Client: The target is a peptidase S24/S26A/S26B/S26C domain-containing protein: MVGRVFRTRVTGHHRGWRAVTVRGPSMSTALSDDDVVLARFGRSARPGDVVLVRWPARPDQLSVKRAVRPEGALWWVEGDNPFGSTDSRTLGPAEVVAVVTRRLWPRPRRL

The starting antibody Fv is: VH: QITLKESGPTLVKPTQTLTLTCTFSGFSMSTEGAIVSWIRQPPGKALEWLALILSNGFTDNNPSLKSRLTVTKDTSKNQVVLTMTNMDPVDTATYYCARINDYDTFDYWGQGTLVTVSS VL: DIQMTQSPSSLSTSVGDRVTITCRASQGIDKYLAWYQQKPGKAPKLLIYEASNLQSGVASRFSGSGSGTDFTFTISSLQPEDVATYFCQQYYDDDITFGQGTKLEIK

In silico complex, binder last:
């Protein structure tokens, strides 16, 4: 399970701020499994941002990754953990649906 | 119709803890994406954002004040509570609660409550 | 913190005049700027979000423009009920900050 929103069902037209639970190790050591983060839906990404993405091949699944570069309307994204990330290196570019700016739990921290 | 109202003490002595309650109607903290925020305005000065609480209970605080601020909610009562420790005369301000909408702006505000901190 | 600087700090004009107020951010904030109206003793009222989008129920004489660091708020034809303080707010980052305000009066 990869960055699924447990408290918010996201269809890609959602806007606003939401708390999102991180699943899986792909963003270690910036984020850990079960971290809760603040996601700002409907925001444009920049290179280096932590982002919530939707994959064209898996439209019901969201992932938390790092934005590397834009590719047209999509983004090349990679997990920070090279040993535990399924990302654009395998799935190609993804749609950014939110920018993740802060961990809220277990301890607040800017990302 | 969405409304918010602040309640609590209007006079607090230095070092005391301030507790303010925001009571609202027309929306619920059980609604996905609901967000309530606290903002203050010292007399004649700019607004200062204090904190927010999301519908799932997670909070985000202004880092300049983060150790002094606690925000909680009581969803069944449509209430959000701000607690601010170690009050000082410079904390004299009108305190507002407001809703954050889907565009991340404050679309509904309470009327505010003036809190004076003095001996 | 992103500092928001408004200009002018106060303004006195006549009914029917065009009013222009500016807001400058200390760093780029894209379009994530809002404008509020605050009448004495009252809570702020949201007028404009995302720099240029008019909030529902707000009169069409109000408008906003800009992106990045430089933003402009305009009242096309000042009305008597527009006497208030106007201020901008950035919400680009999590540390929301407000401009110091522009007090608008009628001559």

Consultant: Every structure and binding outcome here is a computer prediction, not a measurement.

Client: Numbering sequentially along each chain, the first candidate combines heavy D102W and D104E. How does it compare with the starting template?

Consultant: In CDR-H3, heavy D102 rests against target R15 and shares a backbone hydrogen bond with G16. Heavy D104 touches and hydrogen-bonds to target W17, and forms a salt bridge with R43. The pair is predicted to be deleterious. No reliable structure emerges, and neither change can be blamed alone.

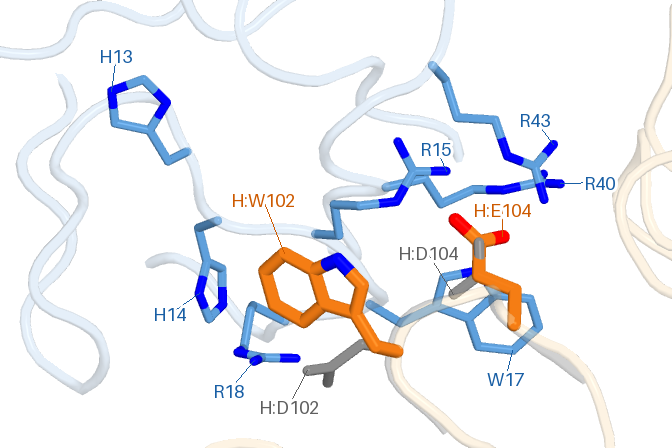
Heavy D102W and D104E near target R15, W17 and R43, with old side chains gray, new ones orange and target residues blue. Only one of the repeated predictions is pictured each time, with dashes for its possible hydrogen bonds; only those that persist from model to model count as bonds in the text.

Client: What about heavy E32D?

Consultant: This CDR-H1 glutamate only grazes target R18. The candidate is a poorer predicted binder. Aspartate keeps the charge, so reach may matter, but the pose is too uncertain to tell.

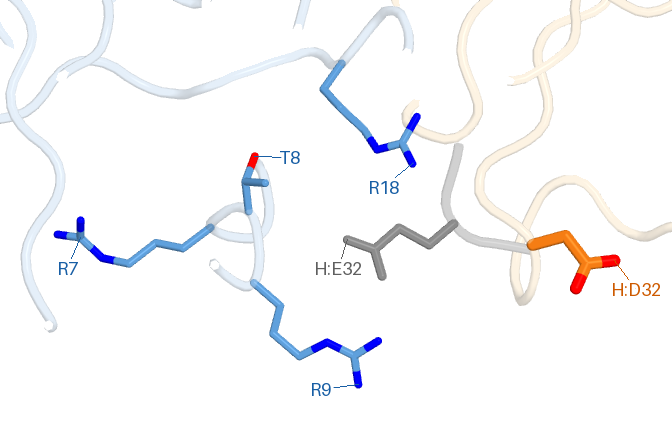
Heavy E32D near target R7, R9 and R18.

Client: And heavy L54E, in CDR-H2?

Consultant: The leucine lies against target L38. Replacing it is predicted to be deleterious. There is no dependable pose, though a carboxylate probably suits this hydrophobic patch badly.

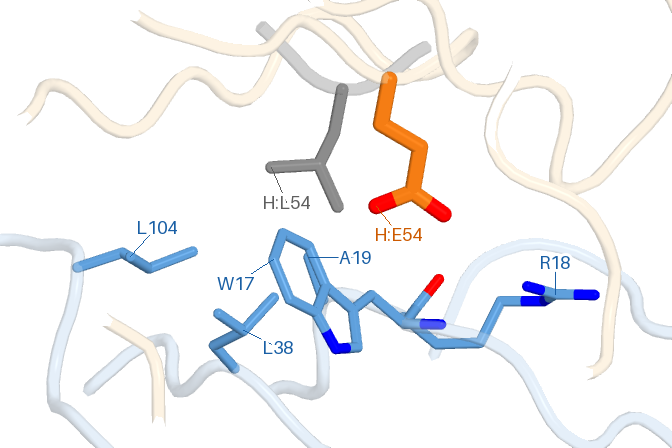
Heavy L54E beside target W17, A19 and L38.

Client: How do light D93L and D95Q fare together?

Consultant: In CDR-L3, light D93 brushes target R40, while light D95 forms salt bridges with target R102 and R110. This is a poorer predicted binder. Its contacts are unresolved, but removing negative charge beside arginines is a plausible cost.

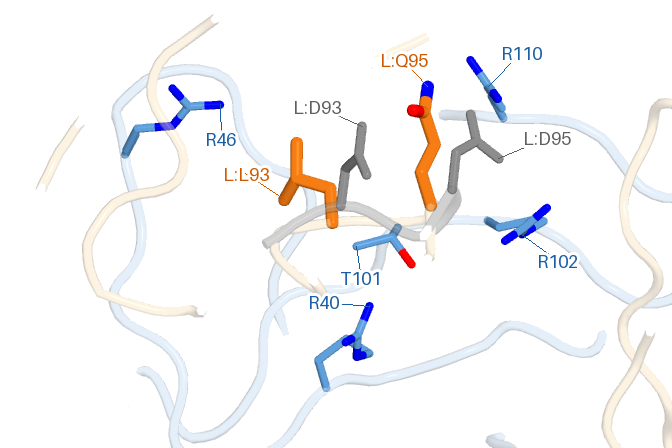
Light D93L and D95Q among target R40, R102 and R110.

Client: What does heavy G33Q do?

Consultant: This CDR-H1 glycine hardly reaches target R18. The change is predicted to be neutral, so the template stays. Glutamine settles against R18, and heavy D104 gains contact with target G16, but extra contact apparently need not bring extra benefit.

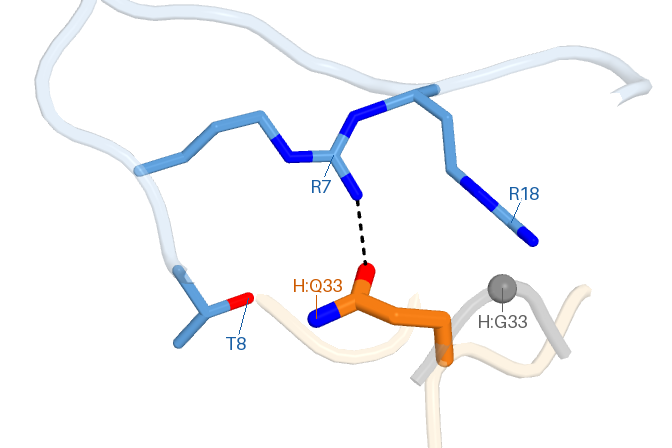
Heavy G33Q near target R7, T8 and R18.

Client: And heavy I100V with D102T?

Consultant: In CDR-H3, heavy I100 skims target W17, and heavy D102 meets target R15 and G16. The prediction is neutral, and neither change is kept. Valine has no stable contact, while heavy F58 picks up target A19. Threonine preserves the aspartate's contacts, probably because a backbone hydrogen bond needs no acidic side chain.

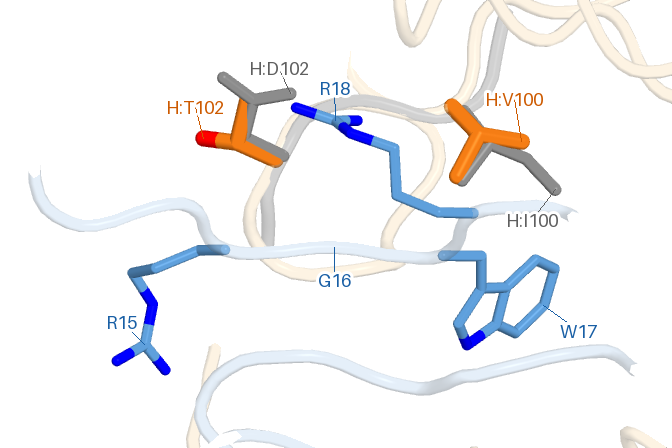
Heavy I100V and D102T beside target R15, G16 and W17.

Client: What happens with light Y92D and I96V?

Consultant: Both are in CDR-L3. Light Y92 makes backbone hydrogen bonds to target R40 and R43, and touches and hydrogen-bonds to R46. Light I96 leans on target W17. The pair is predicted to be beneficial and enters the template.

Aspartate keeps the backbone bonds and adds salt bridges to target R43 and R46, while light D93 now pairs with target R110. Valine makes no lasting contact. Better charge matching is the likely reason, although the two changes are not separated.

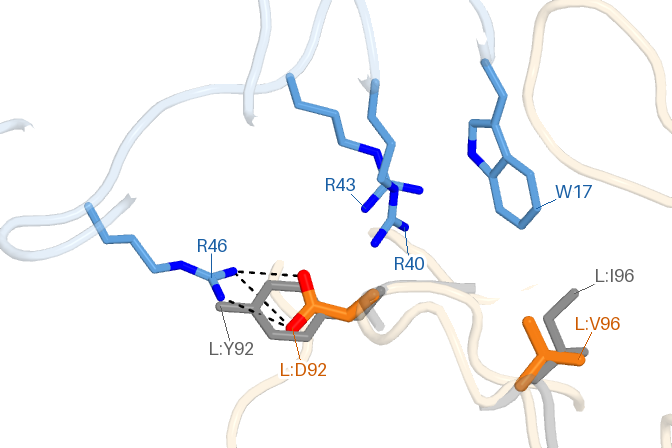
Light Y92D and I96V with target W17, R40, R43 and R46.

Client: On that template, how does heavy D104R do?

Consultant: The aspartate engages target W17 and pairs with R43. This candidate is a far poorer predicted binder. It yields no trustworthy pose, but reversing the charge presumably turns attraction to the nearby arginines into repulsion.

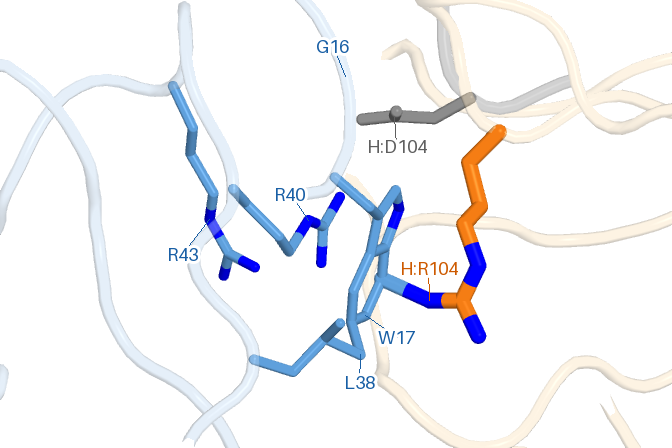
Heavy D104R near target W17, R40 and R43.

Client: And light Y32P?

Consultant: This CDR-L1 tyrosine lies against target R43. Proline is predicted to be strongly deleterious. With no reliable structure, the cause is uncertain: it removes an aromatic surface for the arginine and may also distort the loop.

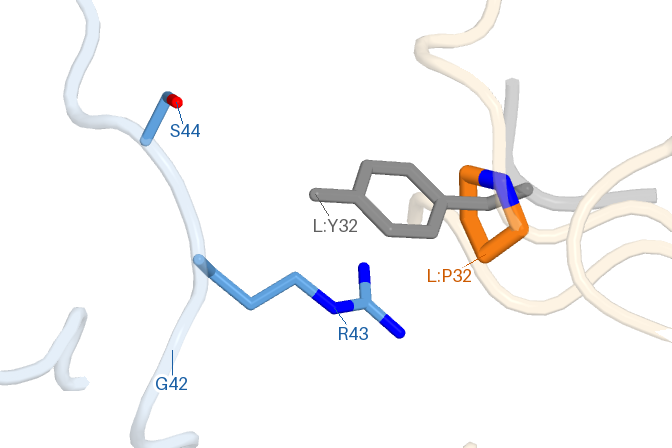
Light Y32P beside target G42, R43 and S44.

Client: What about heavy I35V?

Consultant: The isoleucine, in CDR-H1, presses on target W17. Valine gives a better predicted binder and is carried forward. It only grazes W17 here, and light D92 loses its backbone hydrogen bond to target R40, so the contacts do not explain the gain.

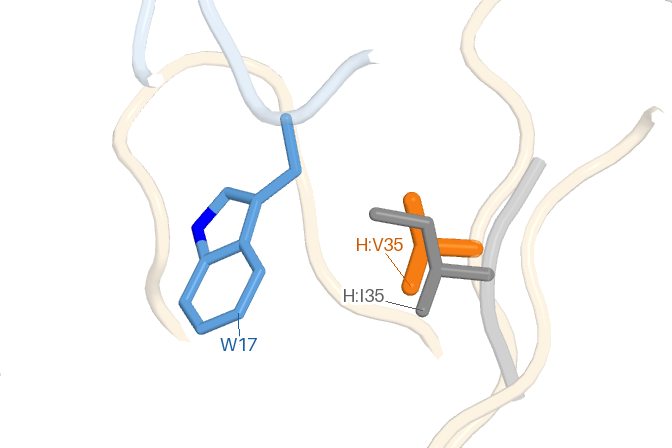
Heavy I35V next to target W17.

Client: How does heavy D104F compare with that template?

Consultant: Here the aspartate hydrogen-bonds to target W17 and forms salt bridges with both R40 and R43. The prediction is strongly deleterious. Phenylalanine touches target G16, W17 and R40, and neighboring heavy residues gain packing. However, the aspartate's polar bonds vanish, as does the backbone bond from light Y91 to target R43. Packing seems unable to replace that network.

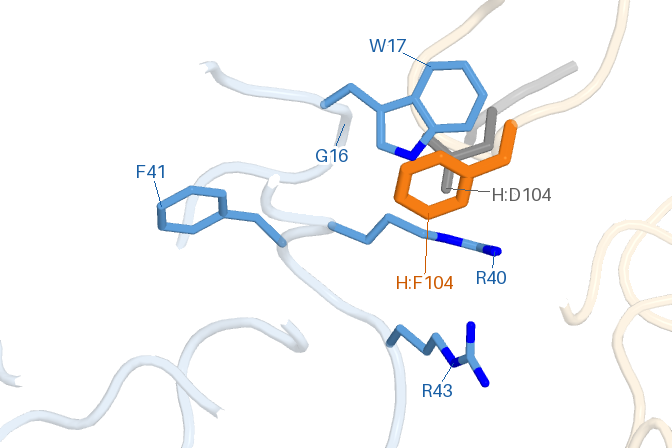
Heavy D104F among target G16, W17, R40 and R43.

Client: And light I29K?

Consultant: This CDR-L1 isoleucine makes only slight contact with target R46. Lysine makes a much poorer predicted binder. It sits against R46, where the two positive charges probably repel, and heavy L54 loses contact with target W17.

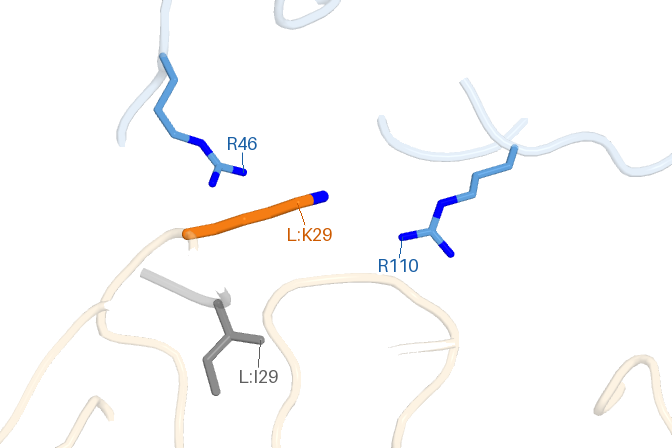
Light I29K near target R46 and R110.

Client: What comes of heavy I100L with light D93Y?

Consultant: Heavy I100 skims target W17, and light D93 has its salt bridge to target R110. Together the changes are predicted to be deleterious. Leucine meets W17 more fully, but heavy L54 loses touch with it, and tyrosine merely brushes target R40, R46 and R110. Lost charge, added bulk or shifted packing could each contribute.

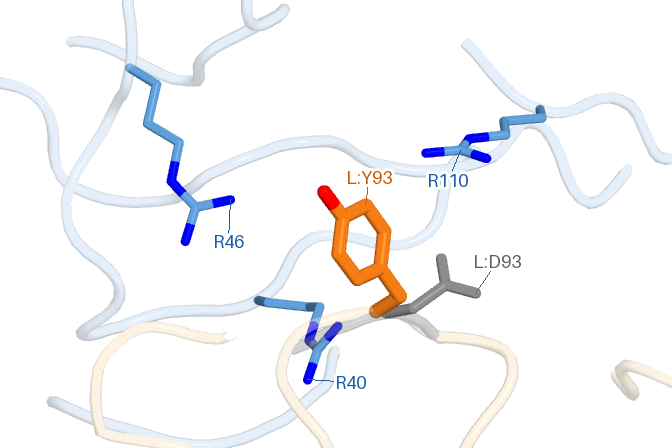
Light D93Y with target R40, R46 and R110.

Client: What about heavy D60V?

Consultant: This CDR-H2 aspartate touches target R102 and L104 and forms a salt bridge with R102. The change is predicted to be strongly beneficial and joins the template.

Valine still rests on R102 without the bridge. Heavy F58 gains packing against target L104, and light D94 against target W17 and R102, though heavy L54 loses its W17 contact. Light-chain aspartates already pair with R102, so perhaps another acid is redundant and costly to strip of water beside a leucine.

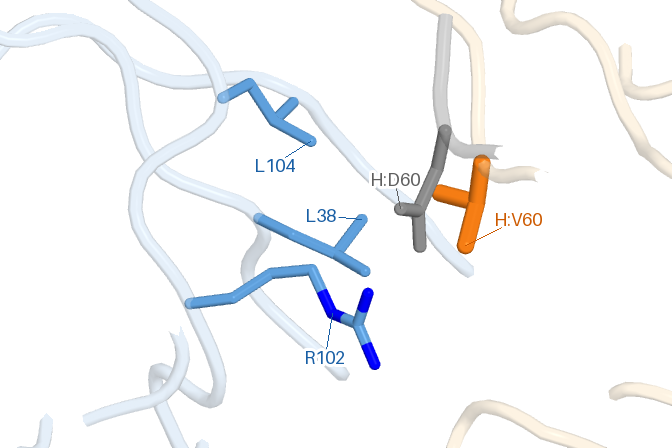
Heavy D60V beside target L38, R102 and L104.

Client: And light D94W?

Consultant: This CDR-L3 aspartate nestles against target W17, T101 and R102, hydrogen-bonds to T101, and bridges to R40 and R102. The candidate is a far poorer predicted binder. Tryptophan contacts target W17, L38, R102 and R110 but makes none of those polar bonds, and light D95 loses its bridge to R102. The site appears to need a compact acid.

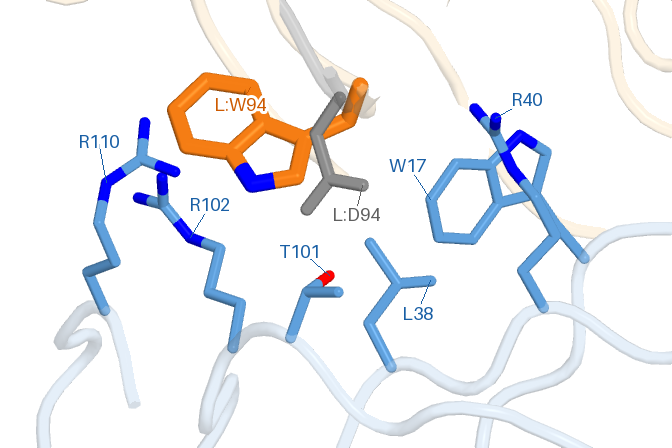
Light D94W among target W17, R40, T101 and R102.

Client: How do heavy N56T and light D93S fare?

Consultant: Heavy N56, in CDR-H2, just reaches target A19, while light D93 pairs with target R110. The combination is predicted to be neutral, leaving the template unchanged. Threonine stays marginal, serine grazes target R40, and heavy F58 gains contact with target A19. The R110 bridge from light D93 therefore looks dispensable, unless the other change compensates.

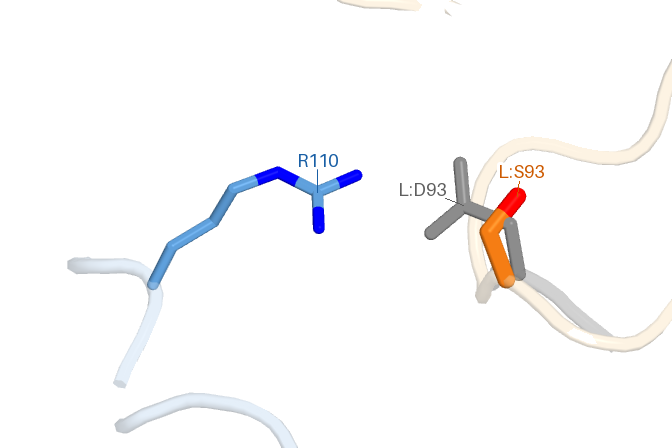
Light D93S near target R110.

Client: Which candidate is best overall?

Consultant: The one carrying heavy I35V and D60V with light Y92D and I96V. It is a far better predicted binder than the start, with a confidently modelled interface: VH: QITLKESGPTLVKPTQTLTLTCTFSGFSMSTEGAVVSWIRQPPGKALEWLALILSNGFTVNNPSLKSRLTVTKDTSKNQVVLTMTNMDPVDTATYYCARINDYDTFDYWGQGTLVTVSS VL: DIQMTQSPSSLSTSVGDRVTITCRASQGIDKYLAWYQQKPGKAPKLLIYEASNLQSGVASRFSGSGSGTDFTFTISSLQPEDVATYFCQQYDDDDVTFGQGTKLEIK

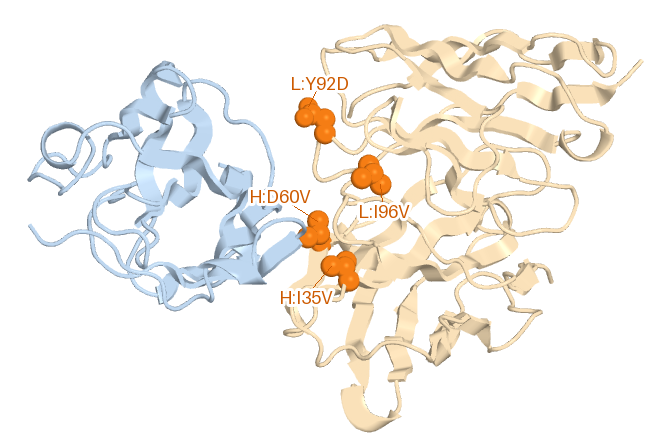
The final complex, with the target pale blue, the binder pale orange and side chains that differ from the start as orange spheres.

Client: So what does this target want from a binder?

Consultant: The predictions favor acids facing its arginines. Aspartate at heavy 104 serves target R40 and R43, and aspartate at light 94 serves R40 and R102. Aspartates at light 92 and 95 extend the network to target R46 and R110, though their support comes from paired changes. Light Y32 adds an aromatic face for target R43.

Around target W17, A19, V36, L104 and W105, the modelled interface is largely hydrophobic, using heavy V35, L52, L54 and F58. Valine is favored over isoleucine at heavy 35, and over aspartate at heavy 60 even at the price of a salt bridge.

The predictions argue against positive charge at heavy 104 or light 29, aromatics at heavy 104 or light 94, proline at light 32, a shorter acid at heavy 32, and acids at heavy 54 or 60, beside the hydrophobic patch.